# Shaping a nanobody against a nucleotidyl transferase domain protein

The target is the polymerase nucleotidyl transferase domain-containing protein of a Candidatus Woesearchaeota archaeon.

Target sequence: MKMPTEKENEALLLIFKDFSSDYNANSISKKLNITPRGSLKILNSLYSEKTLVRKKLGKAIFYKVDFEDNYAKKLVETLLIKESKEKTARWLHEFGGLAETAQIVLIYGSTVRNYDKAKDIDLLVIIEKERYKEVKKFIDEKNNISYKPIHPLIMTLSDLEKNLKNKNPAMINAIRESYVLHGHDKMIEVVKNVTSF

Starting nanobody, numbered sequentially: QVKLQESGGGLVQPGESLTLSCAVSVRNFGFYVMGWYRQAPGKQREMVASIISNGRAEYLDSVKGRFTVSRDNTKNTVKLQMNSLKPEDTAIYYCNARPMSTIIGDNYWGQGTQVTVSS

Computed backbone of the complex, before any changes:
Amino acid sequence: MKMPTEKENEALLLIFKDFSSDYNANSISKKLNITPRGSLKILNSLYSEKTLVRKKLGKAIFYKVDFEDNYAKKLVETLLIKESKEKTARWLHEFGGLAETAQIVLIYGSTVRNYDKAKDIDLLVIIEKERYKEVKKFIDEKNNISYKPIHPLIMTLSDLEKNLKNKNPAMINAIRESYVLHGHDKMIEVVKNVTSF
Amino acid sequence: QVKLQESGGGLVQPGESLTLSCAVSVRNFGFYVMGWYRQAPGKQREMVASIISNGRAEYLDSVKGRFTVSRDNTKNTVKLQMNSLKPEDTAIYYCNARPMSTIIGDNYWGQGTQVTVSS
Repeated sequence: MKMPTEKENEALLLIFKDFSSDYNANSISKKLNITPRGSLKILNSLYSEKTLVRKKLGKAIFYKVDFEDNYAKKLVETLLIKESKEKTARWLHEFGGLAETAQIVLIYGSTVRNYDKAKDIDLLVIIEKERYKEVKKFIDEKNNISYKPIHPLIMTLSDLEKNLKNKNPAMINAIRESYVLHGHDKMIEVVKNVTSF
Repeated sequence: QVKLQESGGGLVQPGESLTLSCAVSVRNFGFYVMGWYRQAPGKQREMVASIISNGRAEYLDSVKGRFTVSRDNTKNTVKLQMNSLKPEDTAIYYCNARPMSTIIGDNYWGQGTQVTVSS
């Protein structure tokens, strides 16, 4: 079993984060700005390594992450951790204290689109409801010293899954644009639970 | 800070129409369930319509087919089109914003706008 290429990893993460979209060789080629032949080679390689599953719908073949395969899940987790270290290192440090109280922490919105020009910090924080006071205290303390306002959206795991199952566009867009600061394995389980083939 | 401002209420005759509007000042408008509630004198406040960011709406049974709720996520506005108005629709109508979270349950309310349907 060989390690995926950079383009294969890029395709896998795209399919994972944009789980509500139906991806085929053509749409992947457009998203990654590669040839259709290159896209098909990538998708076939990921499929043969059991990191993707596929389904024929009419004339098109569509791909999803293979959440039943342990290698696929570990690969996605590793890629999520790697991208967060590369793109959000300061926020990993800044919000590391939430790891004790939150199940999932995501950063999204303008902060991740344009790091240096962002005026606000948008967090999605997934907790058990009994943790609300601890989480609110942590964020309020950070807000007292933060140069940019921190705007947390706090909900339960069940709230998150329900919003994604109901295809709330704001929630789907937030996940597509996000970086995981904490709870990568939990986030993978959420996407598994709301993804259908 | 969430601020809601209703407009469009008034006095009408039975069978006429009104459009209520709500201007919403809130961060991340798409993460709120928007709604219209009403309260007639001596009655409890009741939900009339609600709408999530994808446009899916729920209605009180007595207004189905007569009222239509809509939202504009680019302008942060919510509207209630009220057709075939009846005297029993007379109430103060309130715009409501509720986050899509069962943990943070704070509802935000406008000041209300009076709708009076003469008999």

All structures and outcomes here are computed predictions, not experimental measurements.

## CDR3 and the surface around target D159

Q: My colleague expects weaker binding from N to E at position 54, S to G at 101, T to N at 102 and I to L at 104. Do you agree?

A: Yes, predicted binding is weaker, so the starting nanobody remains the working design. Binder N54 and S101 hydrogen-bond to the target backbone at N166 and I154 respectively, and T102 to target D159. Their replacements lose these bonds, while L104 still rests against target Y132. The lost polar contacts probably explain the decline.

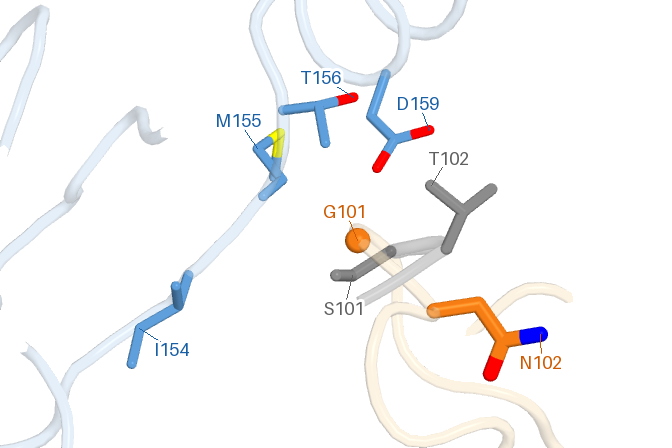
T to N at position 102 and S to G at 101, old side chains gray and new orange, with target I154, M155, T156 and D159 in blue. Only one of the repeated predictions is pictured each time, with dashes for its possible hydrogen bonds; the text counts only contacts that most of the models share.

Q: What happens to predicted affinity with N to D at position 28, F to I at 31, N to V at 54 and I to L at 103?

A: It falls sharply. The mutant cannot be placed reliably on the target. In the working design, F31 lies against target L153, A170 and M171, and I103 against I127, K129, Y132, M155 and T156. Reshaping either side chain could spoil a hydrophobic fit, but no change is isolated.

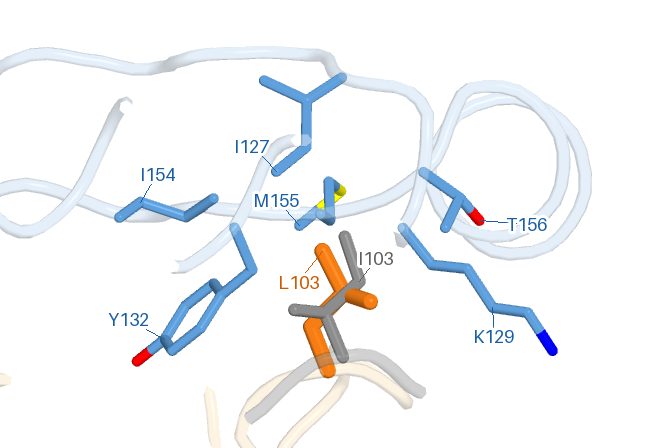
I to L at position 103, with target I127, K129, Y132 and M155.

Q: Plainly, does R to Y at position 27 with I to T at 103 help or harm?

A: It harms predicted binding. Binder Y27 stays against target D120 and H151, but trades salt bridges with D120 and D122 for a hydrogen bond to D122. The smaller, polar T103 gives up the largely hydrophobic patch that I103 covers and bonds to target D159, possibly a poor exchange.

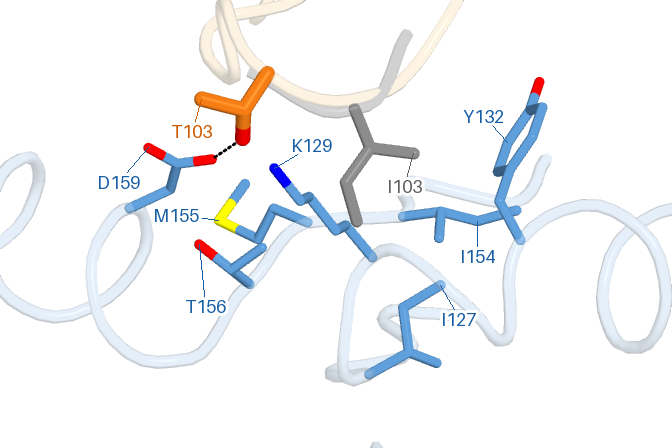
I to T at position 103, with target I127, Y132, M155 and D159.

Q: Do R to Q at position 27, G to P at 30, R to L at 56 and I to K at 103 improve on the working design?

A: No, the prediction is a long step backward. Without a dependable pose, only the old contacts offer clues: the binder loses its charge beside target D120 and D122, and gains one where I103 meets hydrophobic residues and the positive target K129.

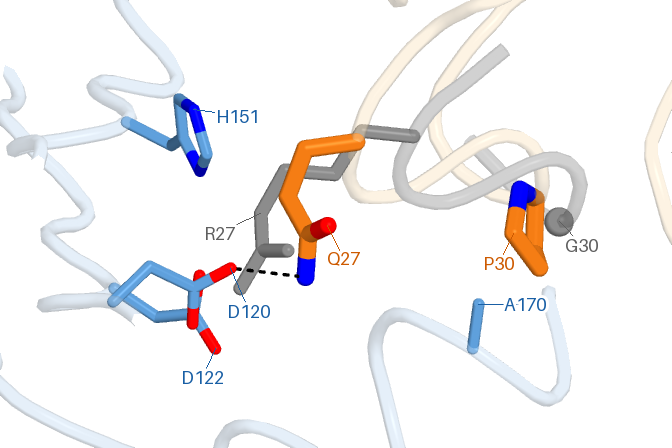
R to Q at position 27 and G to P at 30, with target D120, D122, H151 and A170.

## The target stretch from N163 to P169

Q: A colleague thinks I to L at position 52 with M to V at 100 weakens binding. Is that so?

A: No, predicted binding is stronger, and this mutant becomes the working design. Neither I52 nor L52 touches the target consistently. Binder V100 leans on target N163 as M100 does, but without the backbone hydrogen bond. These contacts do not explain the gain.

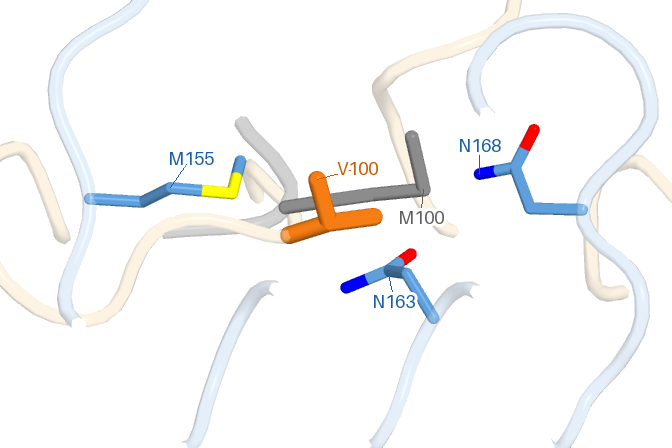
M to V at position 100, with target M155, N163 and N168.

Q: How does predicted affinity respond to F to R at position 31, S to L at 53, N to E at 54 and V to Q at 100?

A: It drops steeply. The binder adopts a different pose, in which R31 keeps target L153 but loses A170 and M171, and L53, E54 and Q100 find no lasting partners. A charged side chain probably suits the nonpolar site of F31 badly, though the other changes may contribute.

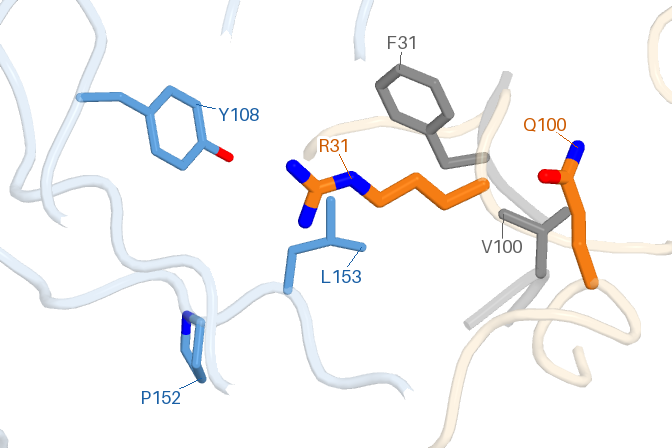
F to R at position 31 and V to Q at 100, the old binder laid onto the new pose, with target Y108, P152 and L153.

Q: Does N to S at position 54 help or harm?

A: Neither, really: predicted binding is about the same, and the working design stays. Binder S54 only brushes target N166, K167 and P169, so the hydrogen bond from N54 to the N166 backbone appears dispensable.

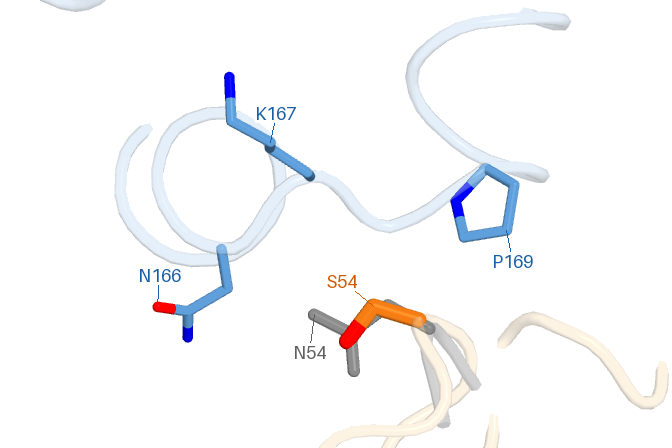
N to S at position 54, with target N166, K167 and P169.

## CDR1 and its neighbouring loops

Q: Is R to A at position 27 with T to S at 102 an improvement?

A: No, it is a large predicted setback. Binder A27 still touches target H151 but no longer reaches D120 or D122. S102 keeps the hydrogen bonds to target D159 without the packing T102 supplies, and binder G30 loses the backbone bond it now makes to target N168. Either change could be responsible.

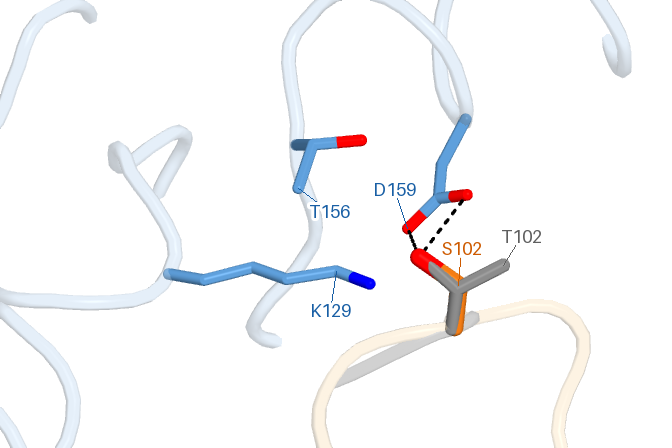
T to S at position 102, with target K129, T156 and D159.

Q: My colleague suspects that R to Y at position 27, on its own, weakens binding. What is your opinion?

A: Predicted binding is comparable, and the working design keeps R27. Binder Y27 lies along target D120, D122 and H151 and hydrogen-bonds to D122, apparently making up for the salt bridges. This points to T103 as the likelier cause of the earlier decline when the two were paired.

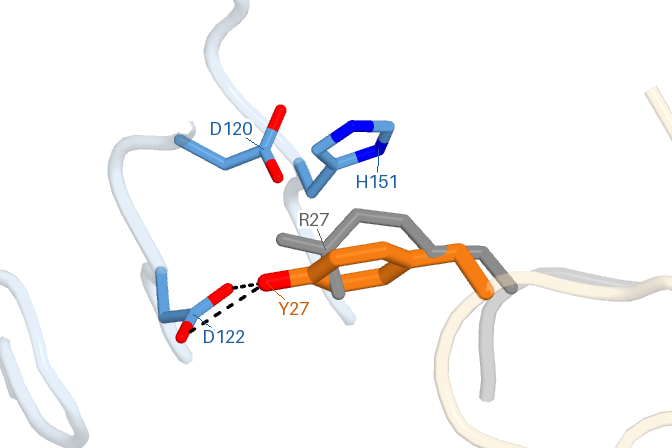
R to Y at position 27, with target D120, D122 and H151.

Q: What do G to D at position 30 and S to K at 53 do to predicted affinity?

A: They lower it greatly. The pose shifts, binder D30 lacks the backbone bond of G30 to target N168, and K53 merely grazes target P169. Binder N54 also loses its bond to target N166, and I103 its contact with K129. Larger, charged side chains may fit poorly along this edge.

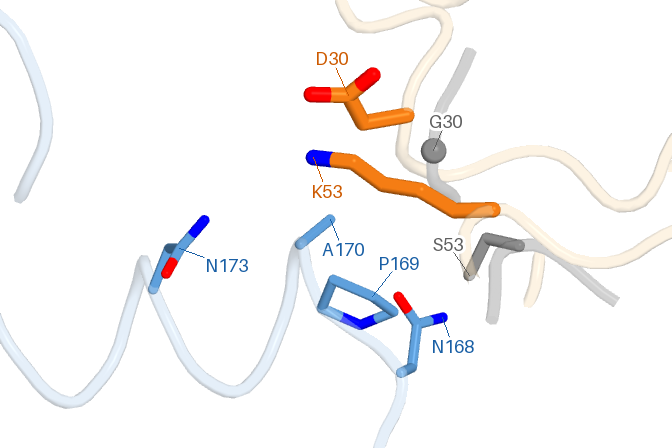
S to K at position 53 and G to D at 30, with target N168, P169, A170 and N173.

Q: Do F to W at position 31, L to Q at 52, N to Y at 54 and I to S at 103 help or harm?

A: They harm predicted binding severely. Binder W31 adds contacts with target Y108, L124, M155 and A174, Y54 lies against N166 and N168, and Q52 stays unengaged. S103, however, abandons the hydrophobic patch for target D159, as T103 does, and binder S101 again loses its bond to target I154. Broader contact at 31 seemingly cannot offset this, or W31 itself crowds the site.

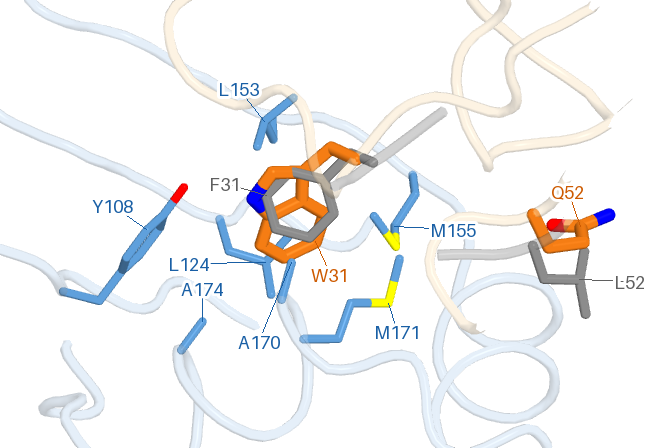
F to W at position 31 and L to Q at 52, with target Y108, L124, L153 and M171.

Q: Does F to S at position 31 with S to N at 101 improve on the working design?

A: No, predicted binding is far weaker. No trustworthy pose emerges. Binder S31 is probably too small and polar to cover target L153, A170 and M171, while N101 may be too bulky where S101 meets the target backbone at I154.

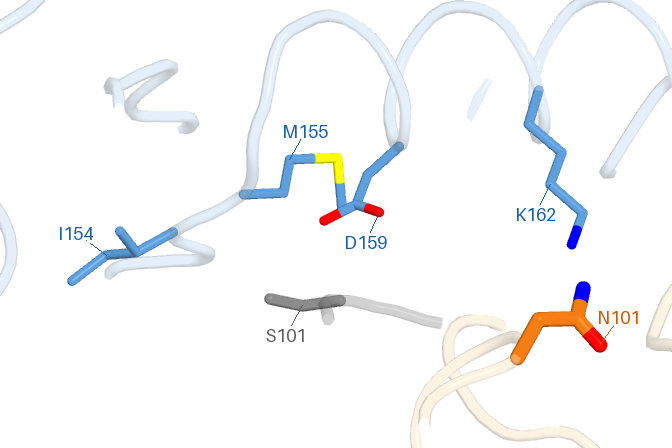
S to N at position 101, laid onto the earlier design's pose, with target I154, M155, D159 and K162.

## CDR3 against target Y132, I154 and M155

Q: Is it true, as my colleague thinks, that I to S at position 104 weakens binding?

A: No, predicted binding strengthens, and S104 joins the working design. By this point I104 contacts target I154; S104 touches both I154 and Y132, while binder I103 loses Y132. A large hydrophobic side chain seems unnecessary at 104, although the contacts leave the gain unexplained.

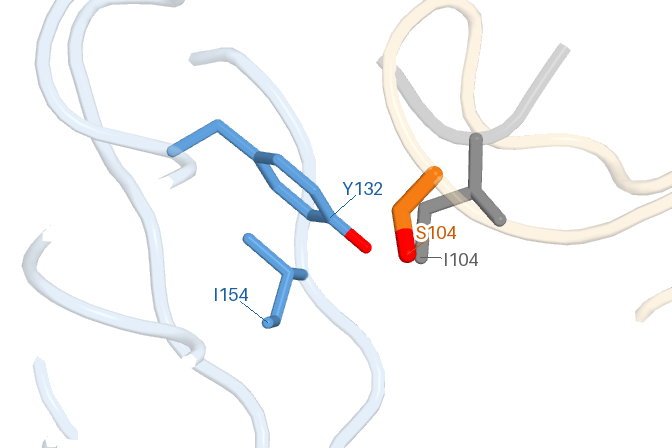
I to S at position 104, with target Y132 and I154.

Q: Where does predicted affinity go with S to A at position 53, N to S at 54, P to G at 99 and I to V at 103?

A: It rises, and all these changes enter the working design. Binder V103, still hydrophobic, keeps target K129, I154 and M155, releases I127 and T156, and picks up Y132. A53 and S54 only skim the target, and G99 has no stable contact. Elsewhere, binder F31 gains target Y108 and L52 gains N166, while S104 loses I154. A more flexible CDR3 may help the loops settle, but no single change can take the credit.

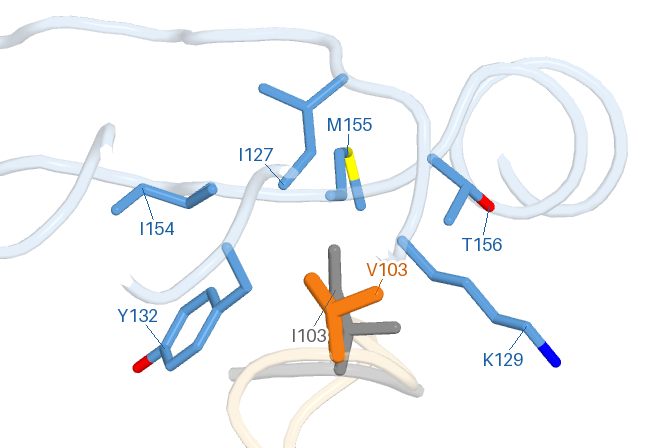
I to V at position 103, with target K129, Y132, I154 and M155.

Q: In plain terms, does V to P at position 100 with S to K at 101 help or harm?

A: It does great harm to predicted binding. The mutant has no convincing pose. In the working design, V100 sits against target M155 and N163, and S101 bonds to the backbone of target I154. P100 may distort the loop, and the long K101 may not fit.

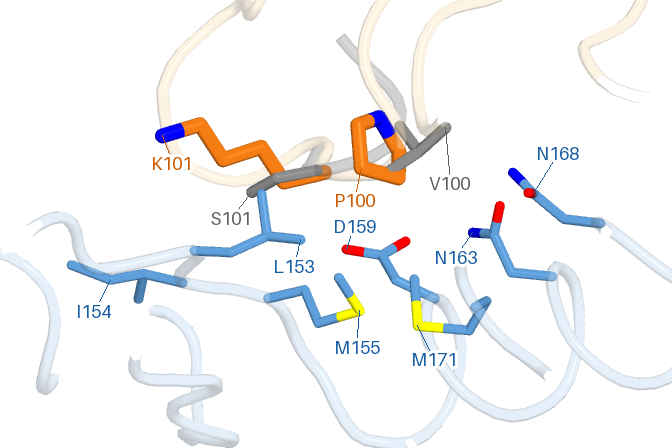
V to P at position 100 and S to K at 101, with target I154, M155, D159 and N163.

## The whole interface

The best design carries L52, A53, S54, G99, V100, V103 and S104, and is predicted to bind far better than the start, with a confidently modelled interface.

Its sequence: QVKLQESGGGLVQPGESLTLSCAVSVRNFGFYVMGWYRQAPGKQREMVASILASGRAEYLDSVKGRFTVSRDNTKNTVKLQMNSLKPEDTAIYYCNARGVSTVSGDNYWGQGTQVTVSS

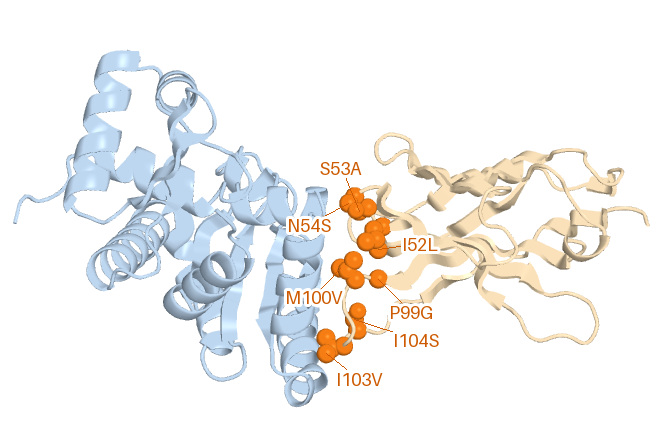
The final complex, target pale blue and binder pale orange, with side chains that differ from the start as orange spheres.

The predictions favor hydrophobic anchors on the binder: F31 against target Y108, L153, A170 and M171, and V or I at 103 near target Y132 and M155. Small polar residues complement them, with S101 bonding to the target backbone at I154 and T102 to D159. Position 27 accepts R or Y, both able to reach target D120 and D122. S is preferred to I at 104, and N or S serves at 54.

Mutants fare poorly in the predictions when they carry polar or charged residues at 31 or 103, charges at 30 and 53, bulk at 101, or A at 27. These warnings come from combined changes, so they mark likely risks rather than isolated effects.